The target was human Na(+)/H(+) exchange regulatory cofactor NHE-RF1.

Target sequence: GMLPRLCCLEKGPNGYGFHLHGEKGKLGQYIRLVEPGSPAEKAGLLAGDRLVEVNGENVEKETHQQVVSRIRAALNAVRLLVVDPETSTTL

Starting nanobody, numbered sequentially along the chain: QVQLQESGGGLVQPGGSLRLSCAASGFTFSEAIMSWVRQAPGEGREWVSFIPFFSGRPYYADSVKGRFTIARDNVKNTLYLLMDSLKSDDTAVYYCAKTEVVGSRRGRPYWGQGTQVTVSS

Structure prediction before any mutation:
């Protein structure tokens, strides 16, 4: 998909199973890696997805640490709004 | 079962305005992420705008920021795109889209048939 997707992840024994990536000197986070068999994979996260919202809060201008903190603040689940960067030149 | 019907397109001069509508049925509109996507002749589809149901926060492509406004009416199950200050580069078929939510790794968006917008002097 080239459109926004809402990925609802429930925490497994080994966490959610995705890795975030931020570019040096830029704000915003991407999904770098999705572990096979993980909640992230089952929820449809894809490597390269750009993270737009965590639990309804915009994170496009947040640092890596701020975004990680939001994700960790959720107890057992997190809702990630993501977009596929393939169709955007400036995500 | 999902049905999306766009309307409101037409021929307009540069600098003009149009309001697109998308009538939706066959799903719970108030619980859907709704989007506008456009396709110019000979080009791929370009994301224009979306509005998630839970935050209600509109998002825009840089090319349309400040000129276009997305809105949703959950009572009428209708998505709108208010387009101001139209340019020739905005000429395209505009599609309303509903994104698959949760649990689909190959989720396919549902599209309407599109409405043509032509900006010409």
């Amino acid at each position: 998909g080239m459109l926004p997707r809402l990925c609802c992840l429930e925490k497994g024994p080994n966490g959610y199973g995705f890795h975030l990536h931020g570019e040096k000197g830029k704000l915003g986070q991407y999904i770098r890696l999705v572990e096979p068999g993980s909640p992230a994979e089952k929820a449809g996260l894809l490597a390269g997805d750009r993270l737009v919202e965590v639990n309804g809060e915009n994170v496009e201008k947040e640092t890596h640490q701020q975004v990680v903190s939001r994700i960790r603040a959720a107890l057992n689940a997190v809702r990630l709004l993501v977009v596929d960067p393939e169709t955007s030149t400036t995500l | 079962q999902v049905q999306l019907q766009e309307s409101g397109g037409g021929l307009v001069q540069p600098g003009g305005s149009l309001r697109l509508s998308c009538a939706a049925s066959g799903f719970t509109f108030s619980e859907a992420i709704m989007s506008w996507v456009r396709q110019a002749p000979g080009e791929g589809r370009e994301w224009v705008s979306f509005i998630p149901f839970f935050s209600g926060r509109p998002y825009y492509a840089d090319s349309v920021k400040g000129r276009f406004t997305i809105a949703r009416d959950n009572v009428k199950n209708t998505l709108y795109l208010l387009m101001d200050s139209l340019k020739s580069d905005d000429t395209a078929v505009y599609y309303c889209a509903k994104t698959e939510v949760v649990g689909s790794r190959r989720g396919r968006p549902y599209w309407g048939q599109g409405t043509q917008v032509t900006v010409s002097s």

All structures and binding outcomes described here were computed, and none was measured.

The first round paired R57H with P109I. Binder R57, in CDR2, had rested against target N58, and P109, in CDR3, against target L3. In predicted binding, the variant roughly matched the starting design, which remained the reference, the best design so far. H57 only grazed target E53 and N58, I109 kept the contact with L3, and binder V101 and V102 lost touch with target L6 and C8. Neither original side chain appeared essential.

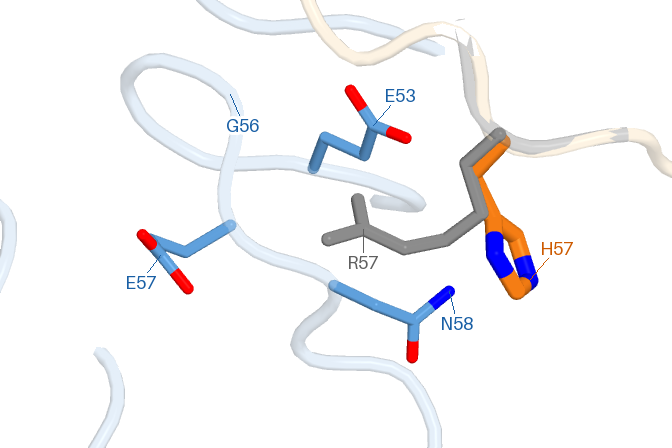
R57H beside target E53, G56, E57 and N58, with the old side chain in gray, the new one in orange and target residues in blue. Only one of the repeated predictions is pictured each time, with dashes for its possible hydrogen bonds; some don't hold up in repeat predictions, and the text doesn't count them.

The second round combined I33L with P109V. Binder I33, in CDR1, had touched target P4 and L6, while P109 lay against target L3. Computed binding was essentially unaltered, and the reference stood. L33 kept P4 but exchanged L6 for target R5 and L81; V109 still met L3, and binder V102 left target C8. Position 109 seemed to accept several nonpolar side chains.

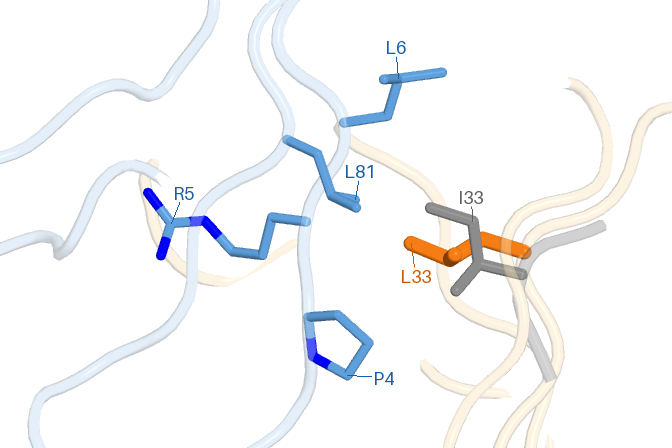
I33L among target P4, R5, L6 and L81.

The third round introduced T99G in CDR3, removing a threonine that had hydrogen-bonded to the backbone of target P4. Predicted binding improved, and the variant became the reference. Glycine made only glancing contact with target L3 and P4, but the nanobody shifted, bringing framework V37 and R45 against target M2 and W47 against target T87. Binder V102 and P109 parted from target C8 and L3. Removing the side chain probably allowed a fit worth more than the lost hydrogen bond.

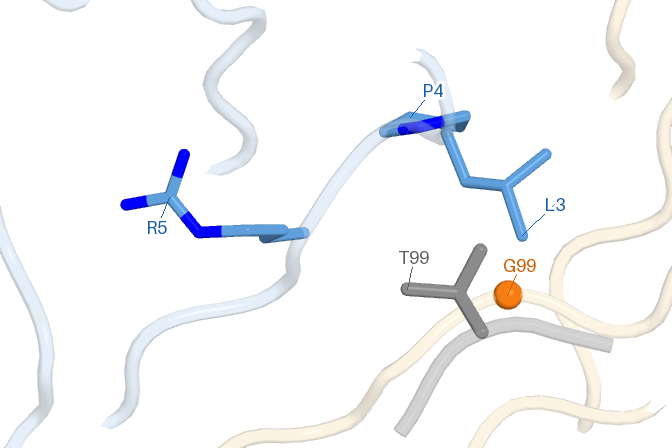
T99G beside target L3, P4 and R5.

The fourth round evaluated I33L alone, in a reference where the isoleucine touched only target P4. The predicted effect was unfavorable, and the substitution was dropped. Leucine retained P4 and also reached target L81, so the contacts did not explain the decline. Isoleucine branches nearer the backbone, a shape that may have suited the shifted interface better.

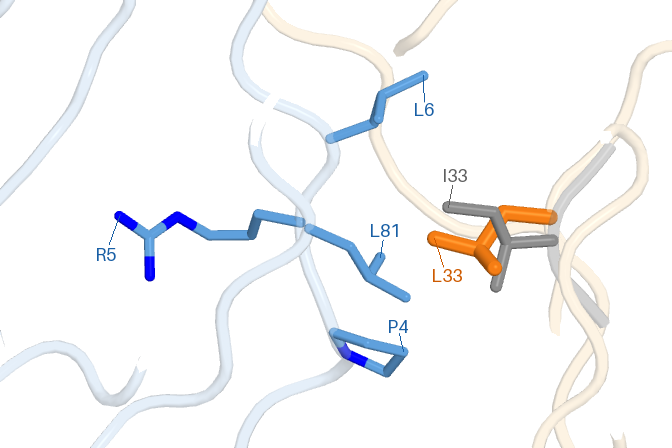
I33L with target P4, R5, L6 and L81.

The fifth round brought together I33M and F50L. Both binder residues had touched target P4, and F50, in CDR2, also met target V83. The pair greatly worsened predicted binding and was set aside. The complex could not be modelled reliably, leaving no new contacts to interpret. Aromatic rings often stack well on proline, and reshaping both partners of P4 may have undone that fit, although neither substitution could be blamed individually.

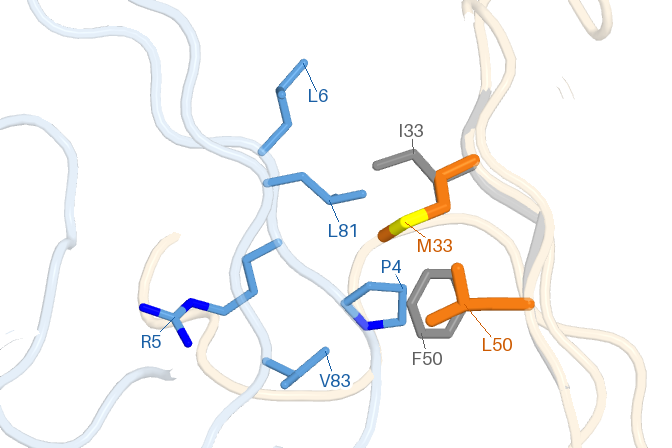
F50L and I33M laid onto the earlier design's pose, with target P4, R5, L6, L81 and V83.

In the sixth round, V101I enlarged a CDR3 residue that leaned on target L6. The variant stood about level with the reference in predicted binding and was not kept. Isoleucine touched the same leucine, and its extra carbon apparently added little.

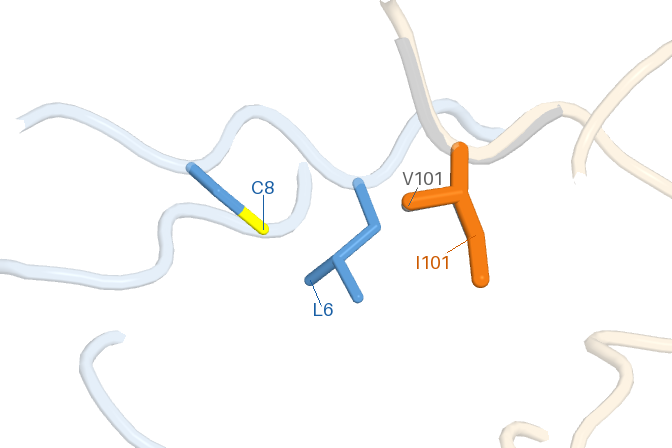
V101I near target L6 and C8.

The seventh round, F50S, replaced the ring lying against target P4 and V83 with a small polar group. Computed binding was weaker, and F50 stayed. Serine still touched P4 but no longer V83. Binder I33 moved from target P4 to L6, and binder S55 gained contact with target G56. The phenylalanine probably covered a nonpolar patch that serine was too small to span.

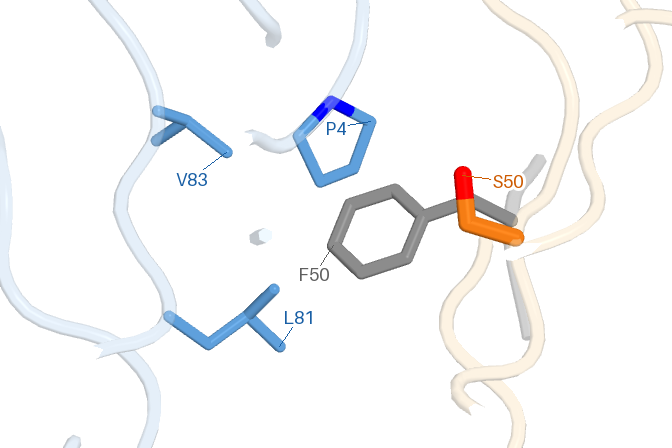
F50S facing target P4, L81 and V83.

In the eighth round, G99Q put a long polar side chain where glycine had skimmed target L3 and P4. Predicted binding deteriorated, so glycine was retained. Glutamine engaged those residues just as lightly, and the nanobody shifted, separating binder V37 and R45 from target M2 and binder A97 from target L3. With both threonine and glutamine behind glycine, the likely need at this position was space.

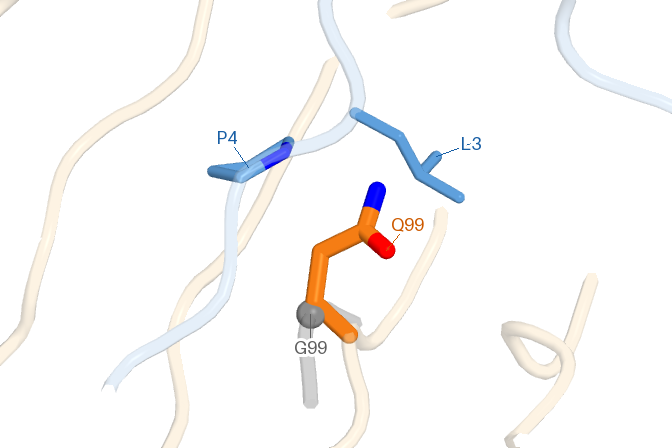
G99Q next to target L3 and P4.

The ninth round evaluated I33L with F54S. Binder I33 had touched target P4, and F54, in CDR2, had covered target L6, G56 and L81. The prediction was strongly unfavorable, and the reference was unchanged. No dependable binding arrangement emerged. Loss of a large hydrophobic group at position 54 was a plausible cause, but I33L had already been detrimental alone, and their shares could not be separated.

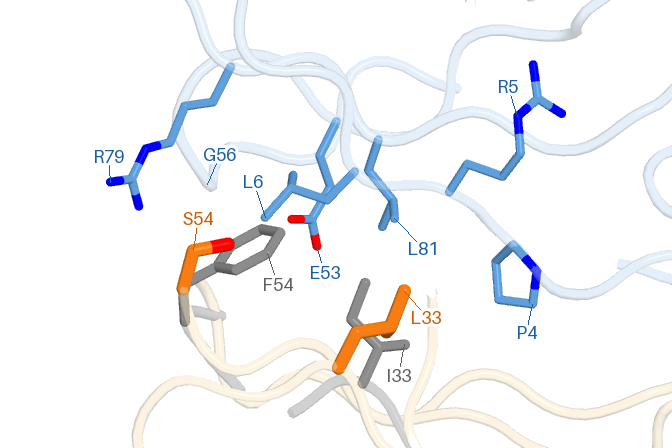
I33L and F54S with target P4, R5, L6, E53, G56, R79 and L81.

The tenth round joined F54L to E100H. Binder F54 had contacted target L6, G56 and L81, while E100, in CDR3, shared a backbone hydrogen bond with L6. The pair improved predicted binding, and both entered the reference. L54 lay against target L6 and R79, whereas H100 had no persistent partner. Binder I33 gained target R5 and L6, and binder S55 gained target G56. Leucine may have let CDR2 settle more closely, or removing the glutamate may have helped CDR3; neither substitution was tested alone.

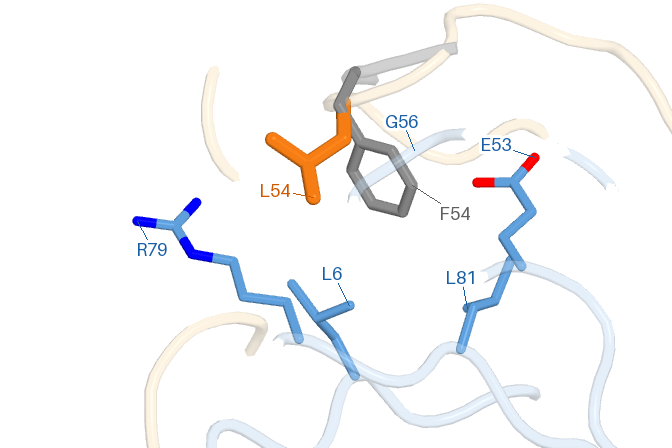
F54L among target L6, E53, G56, R79 and L81.

The eleventh round exchanged isomers through I33L and L54I. Binder I33 had touched target P4, R5 and L6, and L54 had touched target L6 and R79. The variant fell far below the reference in predicted binding and was discarded. L33 traded L6 for target L81, I54 added target G56, and binder V37 lost target M2. These modest changes did not readily account for so large a fall.

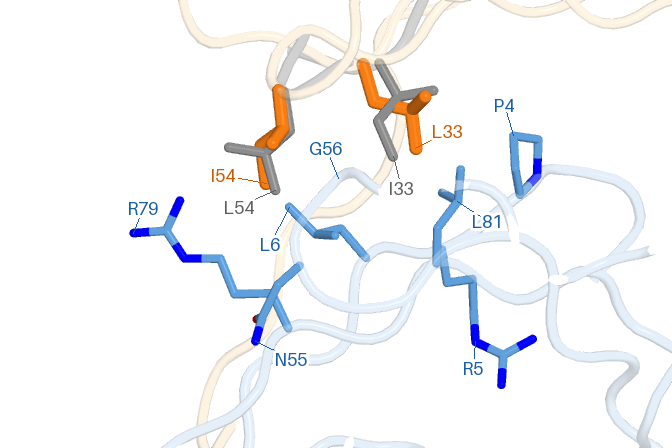
I33L and L54I with target P4, R5, L6, N55, G56, R79 and L81.

The twelfth round combined S55T and R106N. Binder S55, in CDR2, had hydrogen-bonded to target E53 and touched G56; R106, in CDR3, had rested on target G44, near the like charge of target R5. The calculation gave weaker binding, and neither was kept. T55 retained G56 without the hydrogen bond, and N106 made no lasting contact. Binder L54 lost target L6, although H100 gained a backbone hydrogen bond to it. Any relief of charge repulsion was apparently outweighed by the losses.

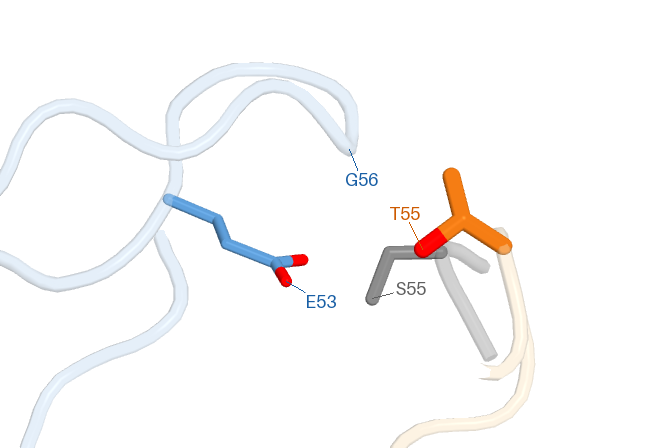
S55T beside target E53 and G56.

In the thirteenth round, S35V replaced a CDR1 serine that had only brushed target L3 and P4. Modelled binding improved, and V35 joined the reference. Valine sat against both residues, probably because its branched nonpolar side chain filled a hydrophobic space that serine had left open. Binder Y59 also reached target E60, and H100 gained contact with target R5 and a backbone hydrogen bond to P4. Binder I33 and V37 lost target R5 and M2, respectively.

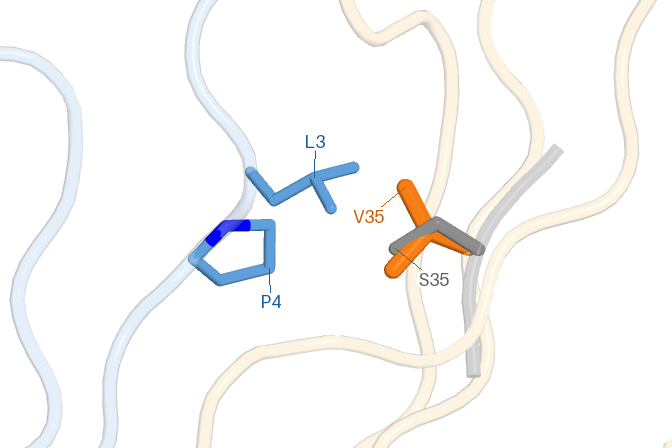
S35V beside target L3 and P4.

The fourteenth round evaluated Y59K in CDR2. The tyrosine had lain across target V52, E53 and E60 and hydrogen-bonded to E53 and N58. The computed verdict was unfavorable, and Y59 was retained. Lysine formed a salt bridge with E60 but gave up the other partners, while binder P52 gained contact with target E53. A charge pair, which must compete with water, seemed a poor exchange for the ring's surface and hydrogen bonding.

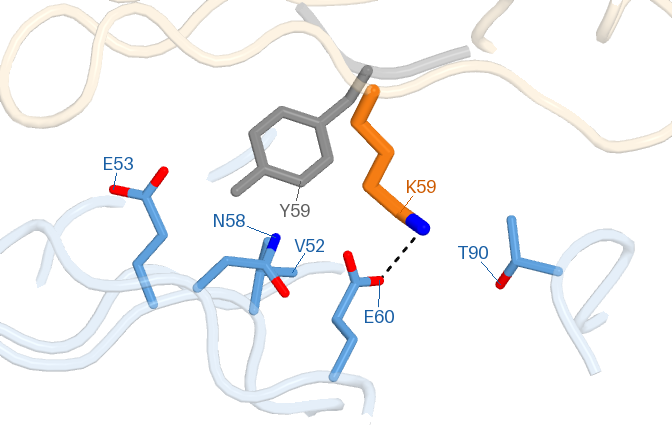
Y59K with target V52, E53, N58, E60 and T90.

The fifteenth round took S55T alone, again changing the serine that bonded to target E53 and touched G56. It worsened predicted binding and was not adopted. As before, threonine kept G56, the hydrogen bond disappeared, and binder L54 left target L6, so these losses did not require R106N. The added methyl group probably turned the hydroxyl away and nudged the neighboring leucine.

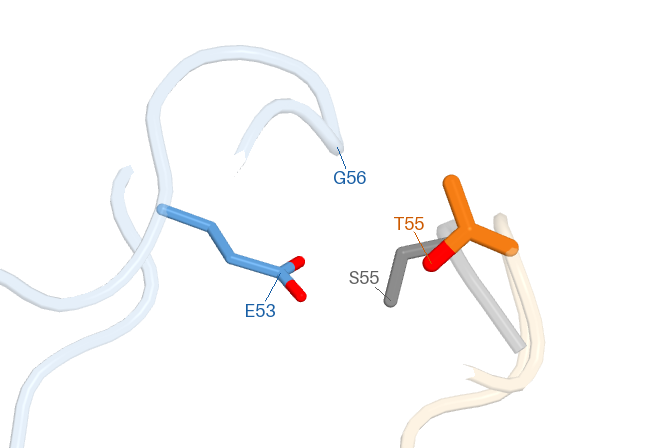
S55T with target E53 and G56.

In the sixteenth round, L54H replaced a leucine that now touched target L6, G56 and R79. The variant was predicted to underperform the reference, which stayed in place. Histidine kept only G56. Its polar ring was presumably less suited than leucine to L6 and the hydrocarbon portion of R79.

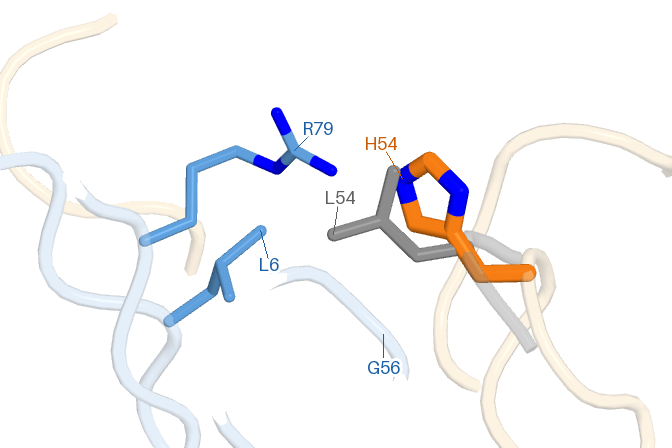
L54H facing target L6, G56 and R79.

The seventeenth round applied L54I alone to the same leucine, seated against target L6, G56 and R79. Computed binding was about unchanged, and L54 was kept. Isoleucine preserved those contacts, suggesting that hydrophobic character mattered more here than branching. This pointed to I33L, or the combination, as the difficulty in the eleventh round, although that earlier reference had lacked V35.

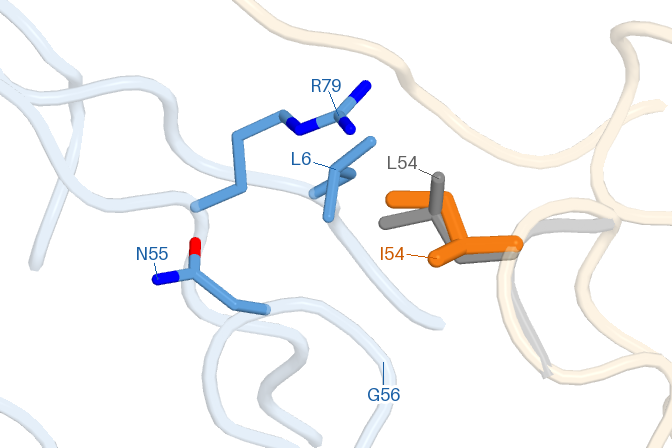
L54I among target L6, N55, G56 and R79.

The best design overall was that of the thirteenth round, carrying S35V, F54L, T99G and E100H. Its predicted binding was far better than that of the start, and its interface was modelled with confidence.

Final sequence: QVQLQESGGGLVQPGGSLRLSCAASGFTFSEAIMVWVRQAPGEGREWVSFIPFLSGRPYYADSVKGRFTIARDNVKNTLYLLMDSLKSDDTAVYYCAKGHVVGSRRGRPYWGQGTQVTVSS

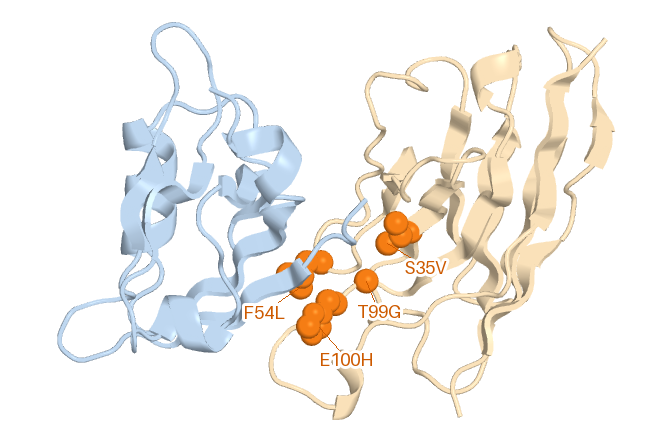
The whole final complex, with the target in pale blue, the binder in pale orange and side chains that differ from the start as orange spheres.

The predictions favored a binder that covered target L3, P4 and L6 with closely fitting nonpolar side chains. That meant isoleucine at binder position 33, valine at 35, a phenylalanine at 50 spanning target P4 and V83, and leucine or isoleucine at 54. Glycine at 99 appeared to give the nanobody room to settle. In the final model, binder A97 and W111 also met target L3, F53 and V101 met target L6, and the backbones of H100 and V102 hydrogen-bonded to the same stretch of target. At the polar patch around target E53 and N58, the predictions preferred the hydrogen bonding of serine at 55 and tyrosine at 59.

Binder positions 57, 101 and 109 tolerated the substitutions tried without predicted gain. The calculations disfavored threonine or glutamine at 99, serine at 50, histidine at 54, threonine at 55 and lysine at 59. Once G99 was present, they also disfavored every variant that replaced I33, even with its isomer leucine.